Q: The target is a nuclear transport factor 2 family protein from Sphingobacteriaceae: MDAAVTTYIDALNYGKIKGLSAVLDQDLKFTVSQGQTILNYNKTQMIESLKAQENIVQNCKTDYTMIESNPGQAIAKVTMKYDGFSKVNFVTLSNTSKGWKITNISSSYN

The starting nanobody is: EVQLVESGGGLVQAGGSLRLSCVASGIISDSNFLAWYRQPPGNERDWVATIYKKYITYADSVKGRFTVSRDNAKNTLYLQMNSLEPEDTATYYCWDDFRLIWGQGTLVTVSS

Predicted complex (target, then binder):
């Protein structure tokens, strides 16, 4: 499960999208909240957006912590720290027959 | 579908100034995470500046020379570029992090 989260972080920070599709579930839900507005994206839309950022390095420092973990499911909090604010991603993972897959991502700004 | 359109690029002599505009076809507000990037000829796209609420940050290479601002009533992000150097030659792009969209870019050429 750490490998799936690290693959996602590399895509966010460095535009390194190689291997990202393999750690995302086919039915991924990616939700972004800003103020009182919510936008939803599917796996294809997320990958296409990140391809447009390929090899672009973000101006943030990123860490993560596992806030829930059991043999079948985990939740990671991935924090992208900018100067004065953060982008926070809650990442839900499920253990499948093909390994750990990311099933949901909820992103917001604070 | 929201679009971003940059304008204001052109040819300018070193030491000169330009103001770039990025007009959004949808509403932008203080809660939008917006950024400027640039792509020098033959190179990767590099970060220039970010604006989110009151927080504004700049790449070291442009600090003190470039200023970001926005006019929410006009749905417009600005980049004021002063004391331009030939190294500032690039196509400049705006980025909306919430909508995951780029503008089409505007070319800035700085001659020595």
């Amino acid at each position: 499960m750490d490998a799936a989260v690290t693959t996602y972080i590399d895509a966010l920070n460095y535009g390194k999208i190689k291997g990202l599709s393999a750690v995302l579930d086919q039915d991924l839900k990616f939700t972004v909240s800003q103020g009182q507005t919510i936008l939803n994206y599917n796996k294809t839309q997320m990958i296409e957006s990140l391809k447009a950022q390929e090899n672009i390095v973000q101006n943030c420092k990123t860490d993560y912590t596992m806030i829930e973990s059991n043999p079948g499911q985990a939740i990671a909090k991935v924090t992208m720290k900018y100067d004065g604010f953060s982008k926070v991603n809650f990442v839900t993972l499920s253990n499948t027959s093909k390994g750990w897959k990311i099933t949901n991502i909820s992103s917001s700004y604070n | 579908e929201v679009q971003l359109v940059e304008s204001g690029g052109g040819l300018v002599q070193a030491g000169g100034s330009l103001r770039l505009s990025c007009v959004a076809s949808g509403i932008i507000s203080d809660s939008n995470f917006l950024a400027w990037y640039r792509q020098p000829p033959g190179n990767e796209r590099d970060w220039v500046a970010t604006i989110y609420k009151k927080y504004i940050t700049y790449a070291d290479s442009v600090k003190g020379r470039f200023t970001v601002s926005r006019d929410n009533a006009k749905n417009t992000l600005y980049l004021q570029m002063n004391s331009l150097e030939p190294e500032d030659t690039a196509t400049y792009y705006c980025w909306d992090d919430f909508r995951l969209i780029w503008g089409q870019g505007t070319l800035v050429t700085v001659s020595s």

A: All structures and mutation effects here come from computational prediction, not from measurement.

Q: Numbering each chain sequentially, binder Y52 in CDR2 rests against target F85 and Y109. Is the Y52L candidate predicted to bind more strongly?

A: No, it appears to bind more weakly in the model, so the starting design remains the reference. Leucine keeps target F85 but loses Y109, suggesting that an aromatic ring bridges them better.

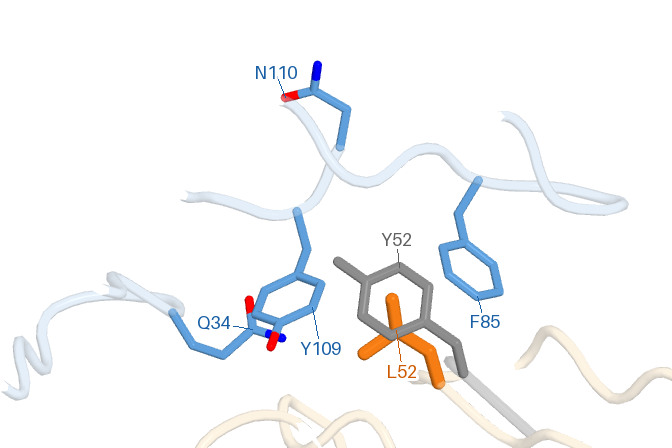
Y52L near target F85 and Y109, with the old side chain gray, the new one orange and target residues blue. Here and below, any dashes link polar atoms that lie close in one sampled model; the description keeps to bonds found in a majority of the models.

Q: Binder N32 in CDR1 touches and hydrogen-bonds to target Q34. Say what N32W does to the interaction.

A: Nothing notable; the predicted interaction holds. Tryptophan lies against target Q34 without the hydrogen bond, which seems dispensable.

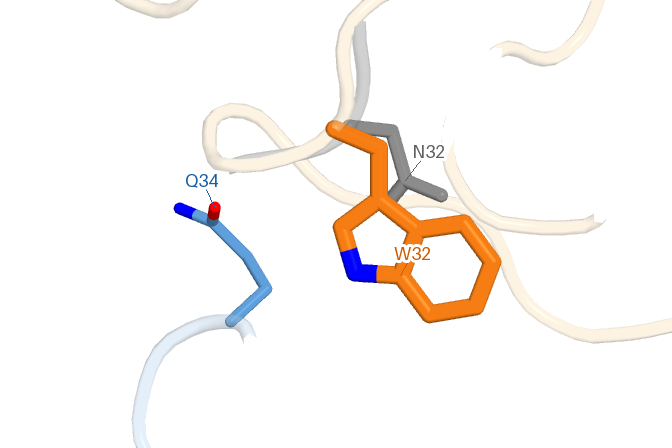
N32W beside target Q34.

Q: Binder Y55 in CDR2 contacts target G84 and F85. Does Y55R improve binding?

A: No, it's predicted to be roughly neutral. Arginine keeps those contacts and hydrogen-bonds to the target's G84 backbone, perhaps making up for the lost ring.

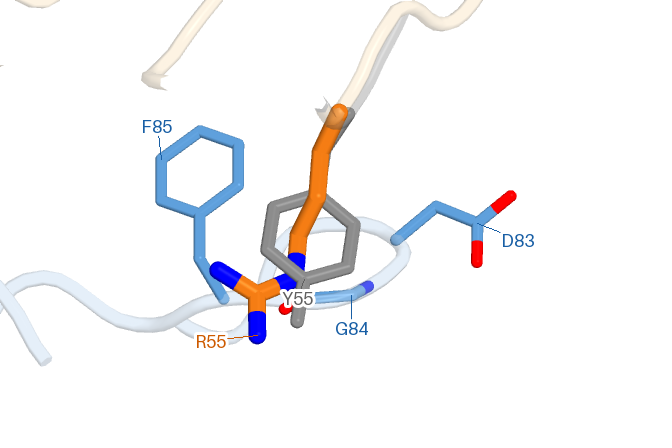
Y55R near target D83, G84 and F85.

Q: Binder T57, also in CDR2, sits against target D83. Is T57S expected to bind more strongly?

A: Yes, predicted binding is stronger, and this candidate becomes the reference. Serine still touches target D83, while binder N32 no longer nestles against target Q34. These contacts don't explain the gain.

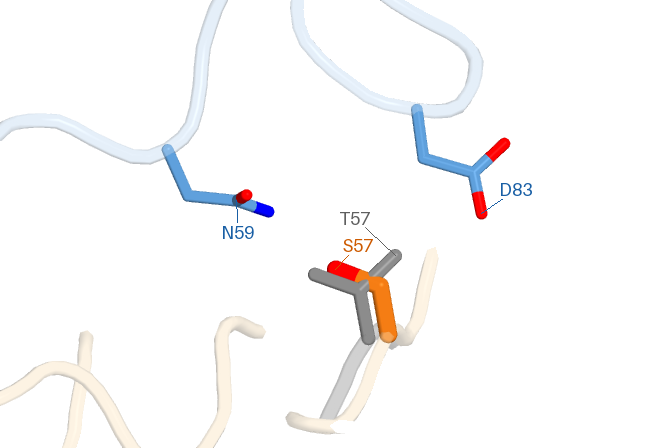
T57S near target N59 and D83.

Q: Binder D97 in CDR3 forms a salt bridge with target K87 and lies against target Y109, with side-chain and backbone hydrogen bonds to it. What does D97I do to the interaction?

A: It loosens the predicted interaction greatly, and the nanobody can no longer be placed reliably. A likely cause is that isoleucine's side chain offers neither charge nor hydrogen bonding.

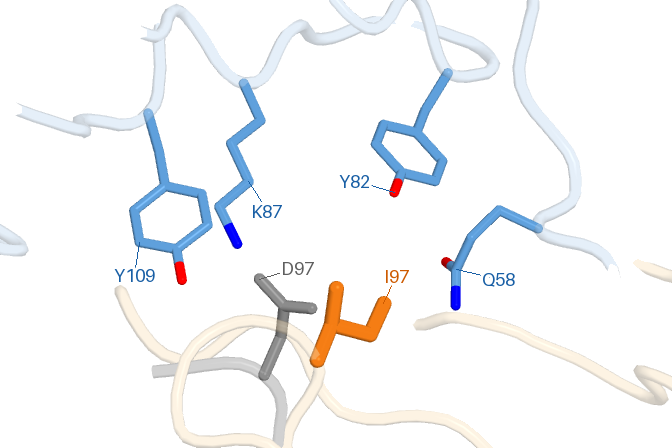
D97I laid onto the reference's pose, near target Q58, Y82, K87 and Y109.

Q: Does D97N, putting an amide by target K87 and Y109, improve binding?

A: No, it makes predicted binding worse. Asparagine hydrogen-bonds to target K87 and Y109 and keeps the backbone bond, but the salt bridge is gone. Since the shape is so similar, the charge probably matters.

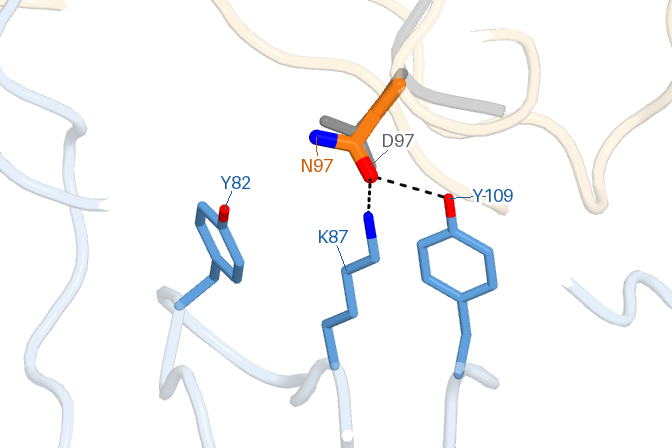
D97N near target Y82, K87 and Y109.

Q: Is D97S, with a small hydroxyl replacing that same carboxylate, predicted to bind more strongly?

A: No, it is predicted to bind far more weakly, with no dependable binding geometry. Serine is uncharged and may be too short for the hydrogen bonds that asparagine retains.

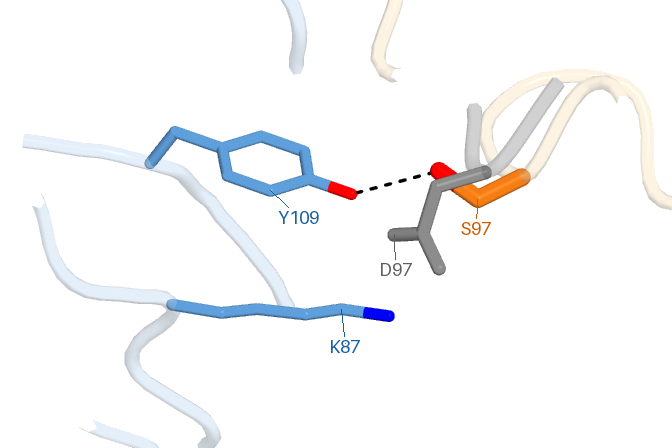
D97S near target K87 and Y109.

Q: Say what D97F does, setting a ring where the aspartate meets target K87 and Y109.

A: It loosens the modelled interaction sharply. Phenylalanine only grazes target Q58, Y82 and Y109. Binder T50 and S57 lose target F85 and D83 respectively, and binder F98 loses its backbone bond to target Y109. The bulky, uncharged ring seems to unsettle its surroundings, and the reference keeps D97.

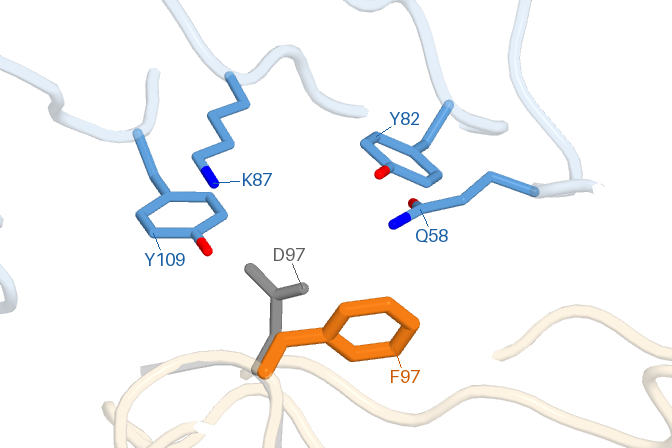
D97F among target Q58, Y82, K87 and Y109.

Q: Binder F33 in CDR1 sits among target Y82, F85 and Y109. Does F33L improve binding?

A: No, it's roughly neutral in the prediction. Leucine reaches the same aromatic cluster, so a nonpolar side chain may suffice. Binder Y37 gains a hydrogen bond to target Q58, while binder T50 and S57 part from target F85 and D83.

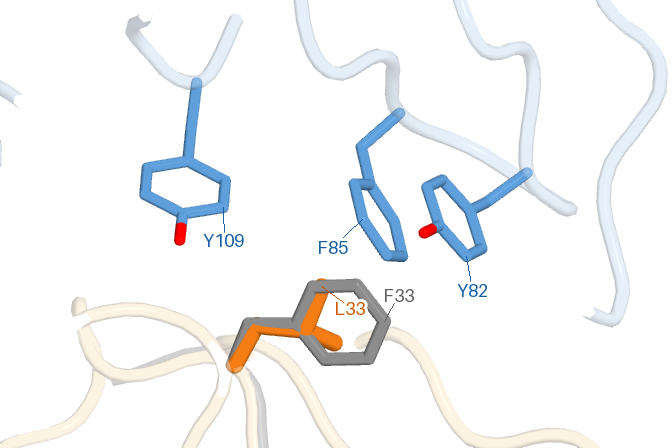
F33L near target Y82, F85 and Y109.

Q: Is F33Y, facing that same cluster, predicted to bind more strongly?

A: No, computed binding is much weaker. The ring keeps its partners, and binder T50 and S57 lose their contacts just as with leucine, so those losses don't explain the drop. The added hydroxyl may be costly to bury or hard to fit.

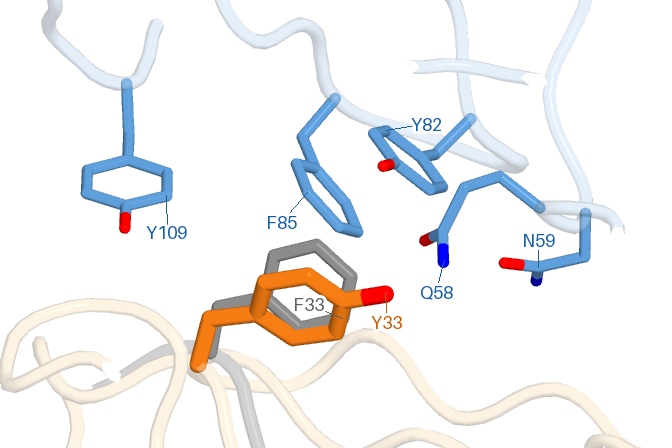
F33Y near target Q58, N59, Y82, F85 and Y109.

Q: Binder L100 in CDR3 contacts target F30, Y41 and S49. What does L100M do to the interaction?

A: It tightens the predicted interaction and joins T57S in the reference. Methionine touches the same residues; its flexible, unbranched chain may fit this largely aromatic patch more closely.

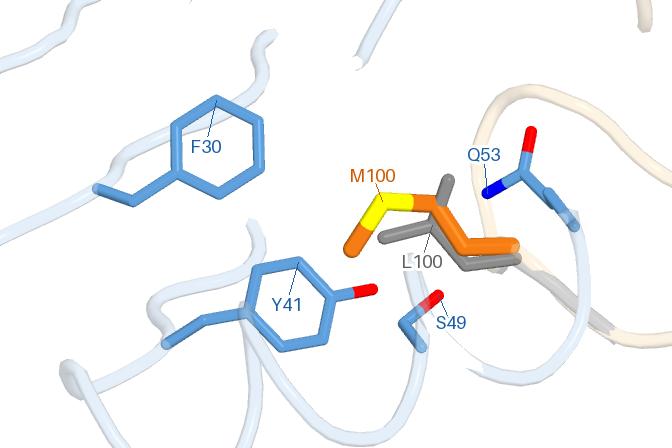
L100M near target F30, Y41, S49 and Q53.

Q: Binder F98 in CDR3 lies across target V32, S33, Q34, T37 and L39, with a backbone hydrogen bond to target Y109. Does F98G improve binding?

A: Yes, according to the prediction, and the reference takes it up. The ring's contacts vanish, but glycine keeps the bond to target Y109 and gains a backbone bond to target Y41, which binder R99 loses. Shedding bulk may let the loop settle more comfortably.

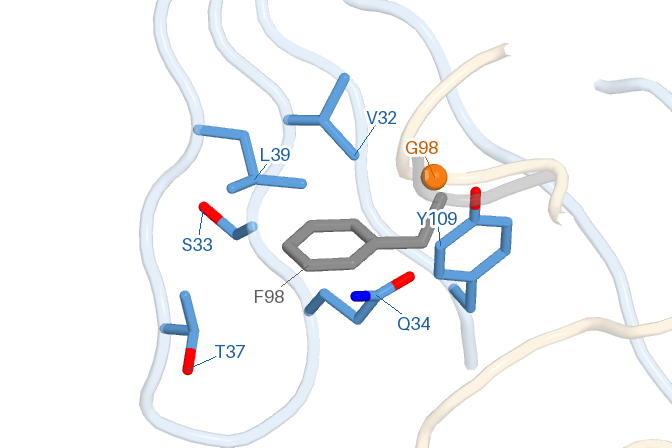
F98G near target V32, S33, Q34, T37, L39 and Y109.

Q: Binder Y52 still rests on target F85 and Y109. Is Y52F predicted to bind more strongly?

A: No, it appears comparable in the model. Unlike leucine, phenylalanine keeps those partners, suggesting that the ring matters more than the hydroxyl.

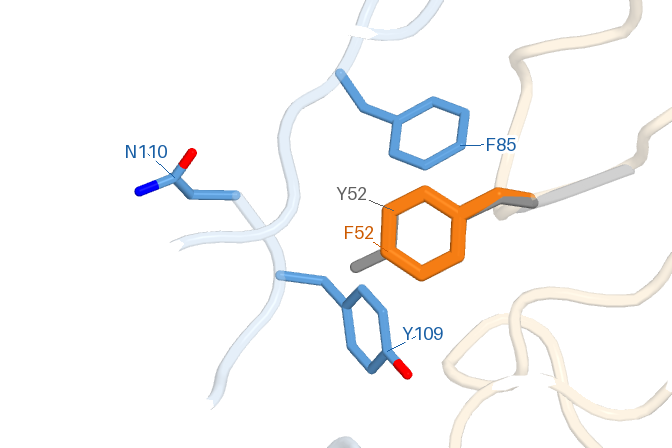
Y52F near target F85, Y109 and N110.

Q: Say what Y55H does, where the binder's tyrosine meets target G84 and F85.

A: Nothing notable; the computed interaction holds. Like arginine, histidine retains the contacts and hydrogen-bonds to the target's G84 backbone. The position seems tolerant of different sizable side chains.

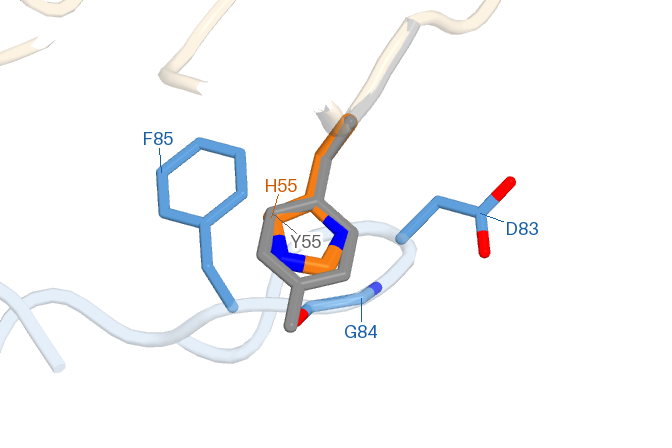
Y55H near target D83, G84 and F85.

Q: Binder I56 in CDR2 makes no consistent contact with the target. Does I56L improve binding?

A: No, the predicted effect is about neutral. Leucine finds no lasting partner either, which probably explains why.

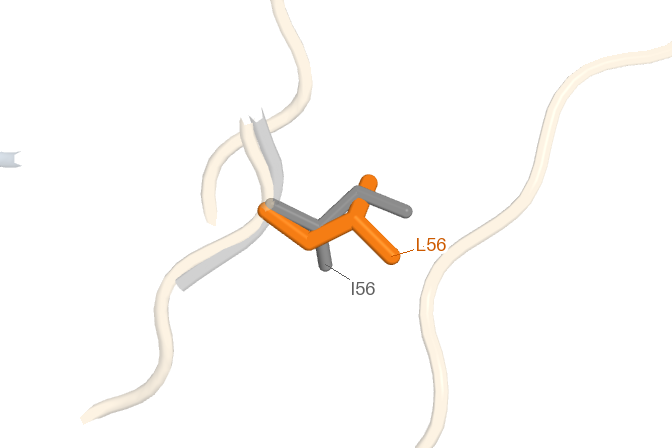
I56L, with no target residue near enough to be drawn.

Q: Binder G98 makes backbone hydrogen bonds to target Y41 and Y109. Is G98S expected to bind more strongly?

A: No, predicted binding is comparable, so glycine stays. Serine keeps the backbone bonds and touches target Q34 and Y109, and both it and binder N32 gain hydrogen bonds to that glutamine. Small size seems to matter more than these extra contacts.

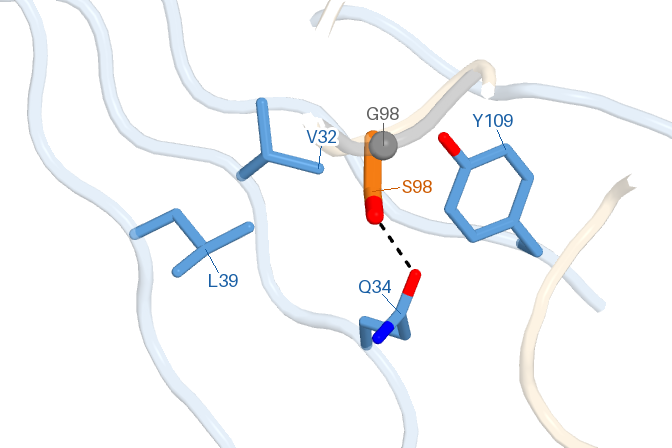
G98S near target V32, Q34, L39 and Y109.

Q: Binder S31 in CDR1 touches target Q34. What does S31T do to the interaction?

A: Very little; it holds in the prediction. Threonine touches target G35 instead, apparently an even trade.

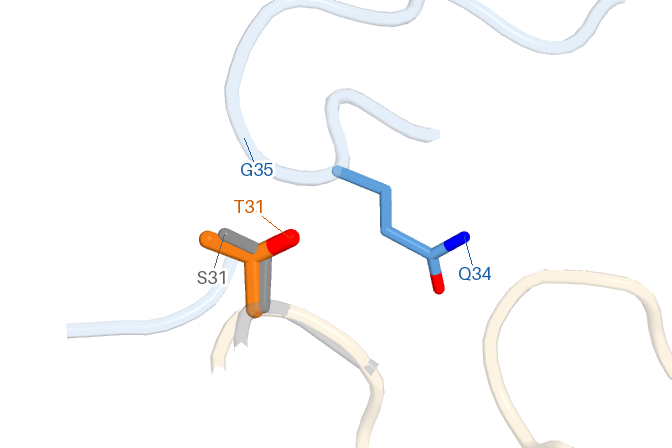
S31T near target Q34 and G35.

Q: Which design is best overall?

A: The reference carrying T57S, F98G and L100M, which has a confidently modelled interface and is predicted to bind far better than the start: EVQLVESGGGLVQAGGSLRLSCVASGIISDSNFLAWYRQPPGNERDWVATIYKKYISYADSVKGRFTVSRDNAKNTLYLQMNSLEPEDTATYYCWDDGRMIWGQGTLVTVSS

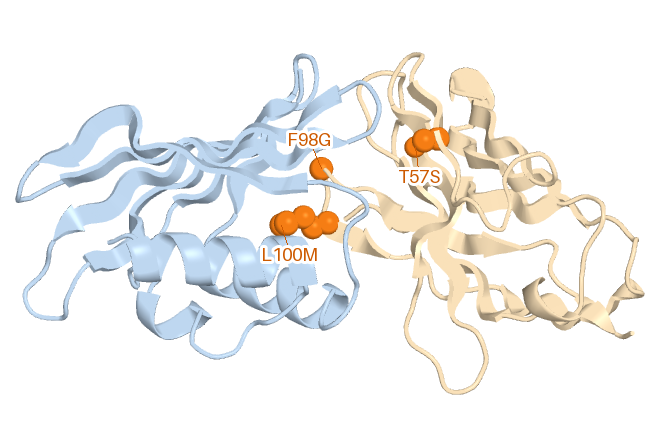
The final complex, with the target pale blue, the binder pale orange and the mutations T57S, F98G and L100M as orange spheres.

Q: What does this target want from a binder?

A: The predictions favor aspartate at binder position 97, paired with target K87 and Y109. Around target F85 and Y109, they favor phenylalanine or leucine at binder 33 and an aromatic ring at binder 52. They also prefer a small residue at binder 98 with backbone bonds to target Y41 and Y109, methionine at binder 100 against target F30, Y41 and S49, and serine over threonine at binder 57.

Binder 31, 32, 55 and 56 tolerate the mutations tried, and extra hydrogen bonds to target Q34 or G84 bring no clear predicted gain. Binder Y37, R45, W47, W95 and W102 contact the target between A52 and N59, though no candidate tests them. The predictions argue against leucine at binder 52, a bulky ring at 98 and, most strongly, tyrosine at 33 or losing the charge at 97.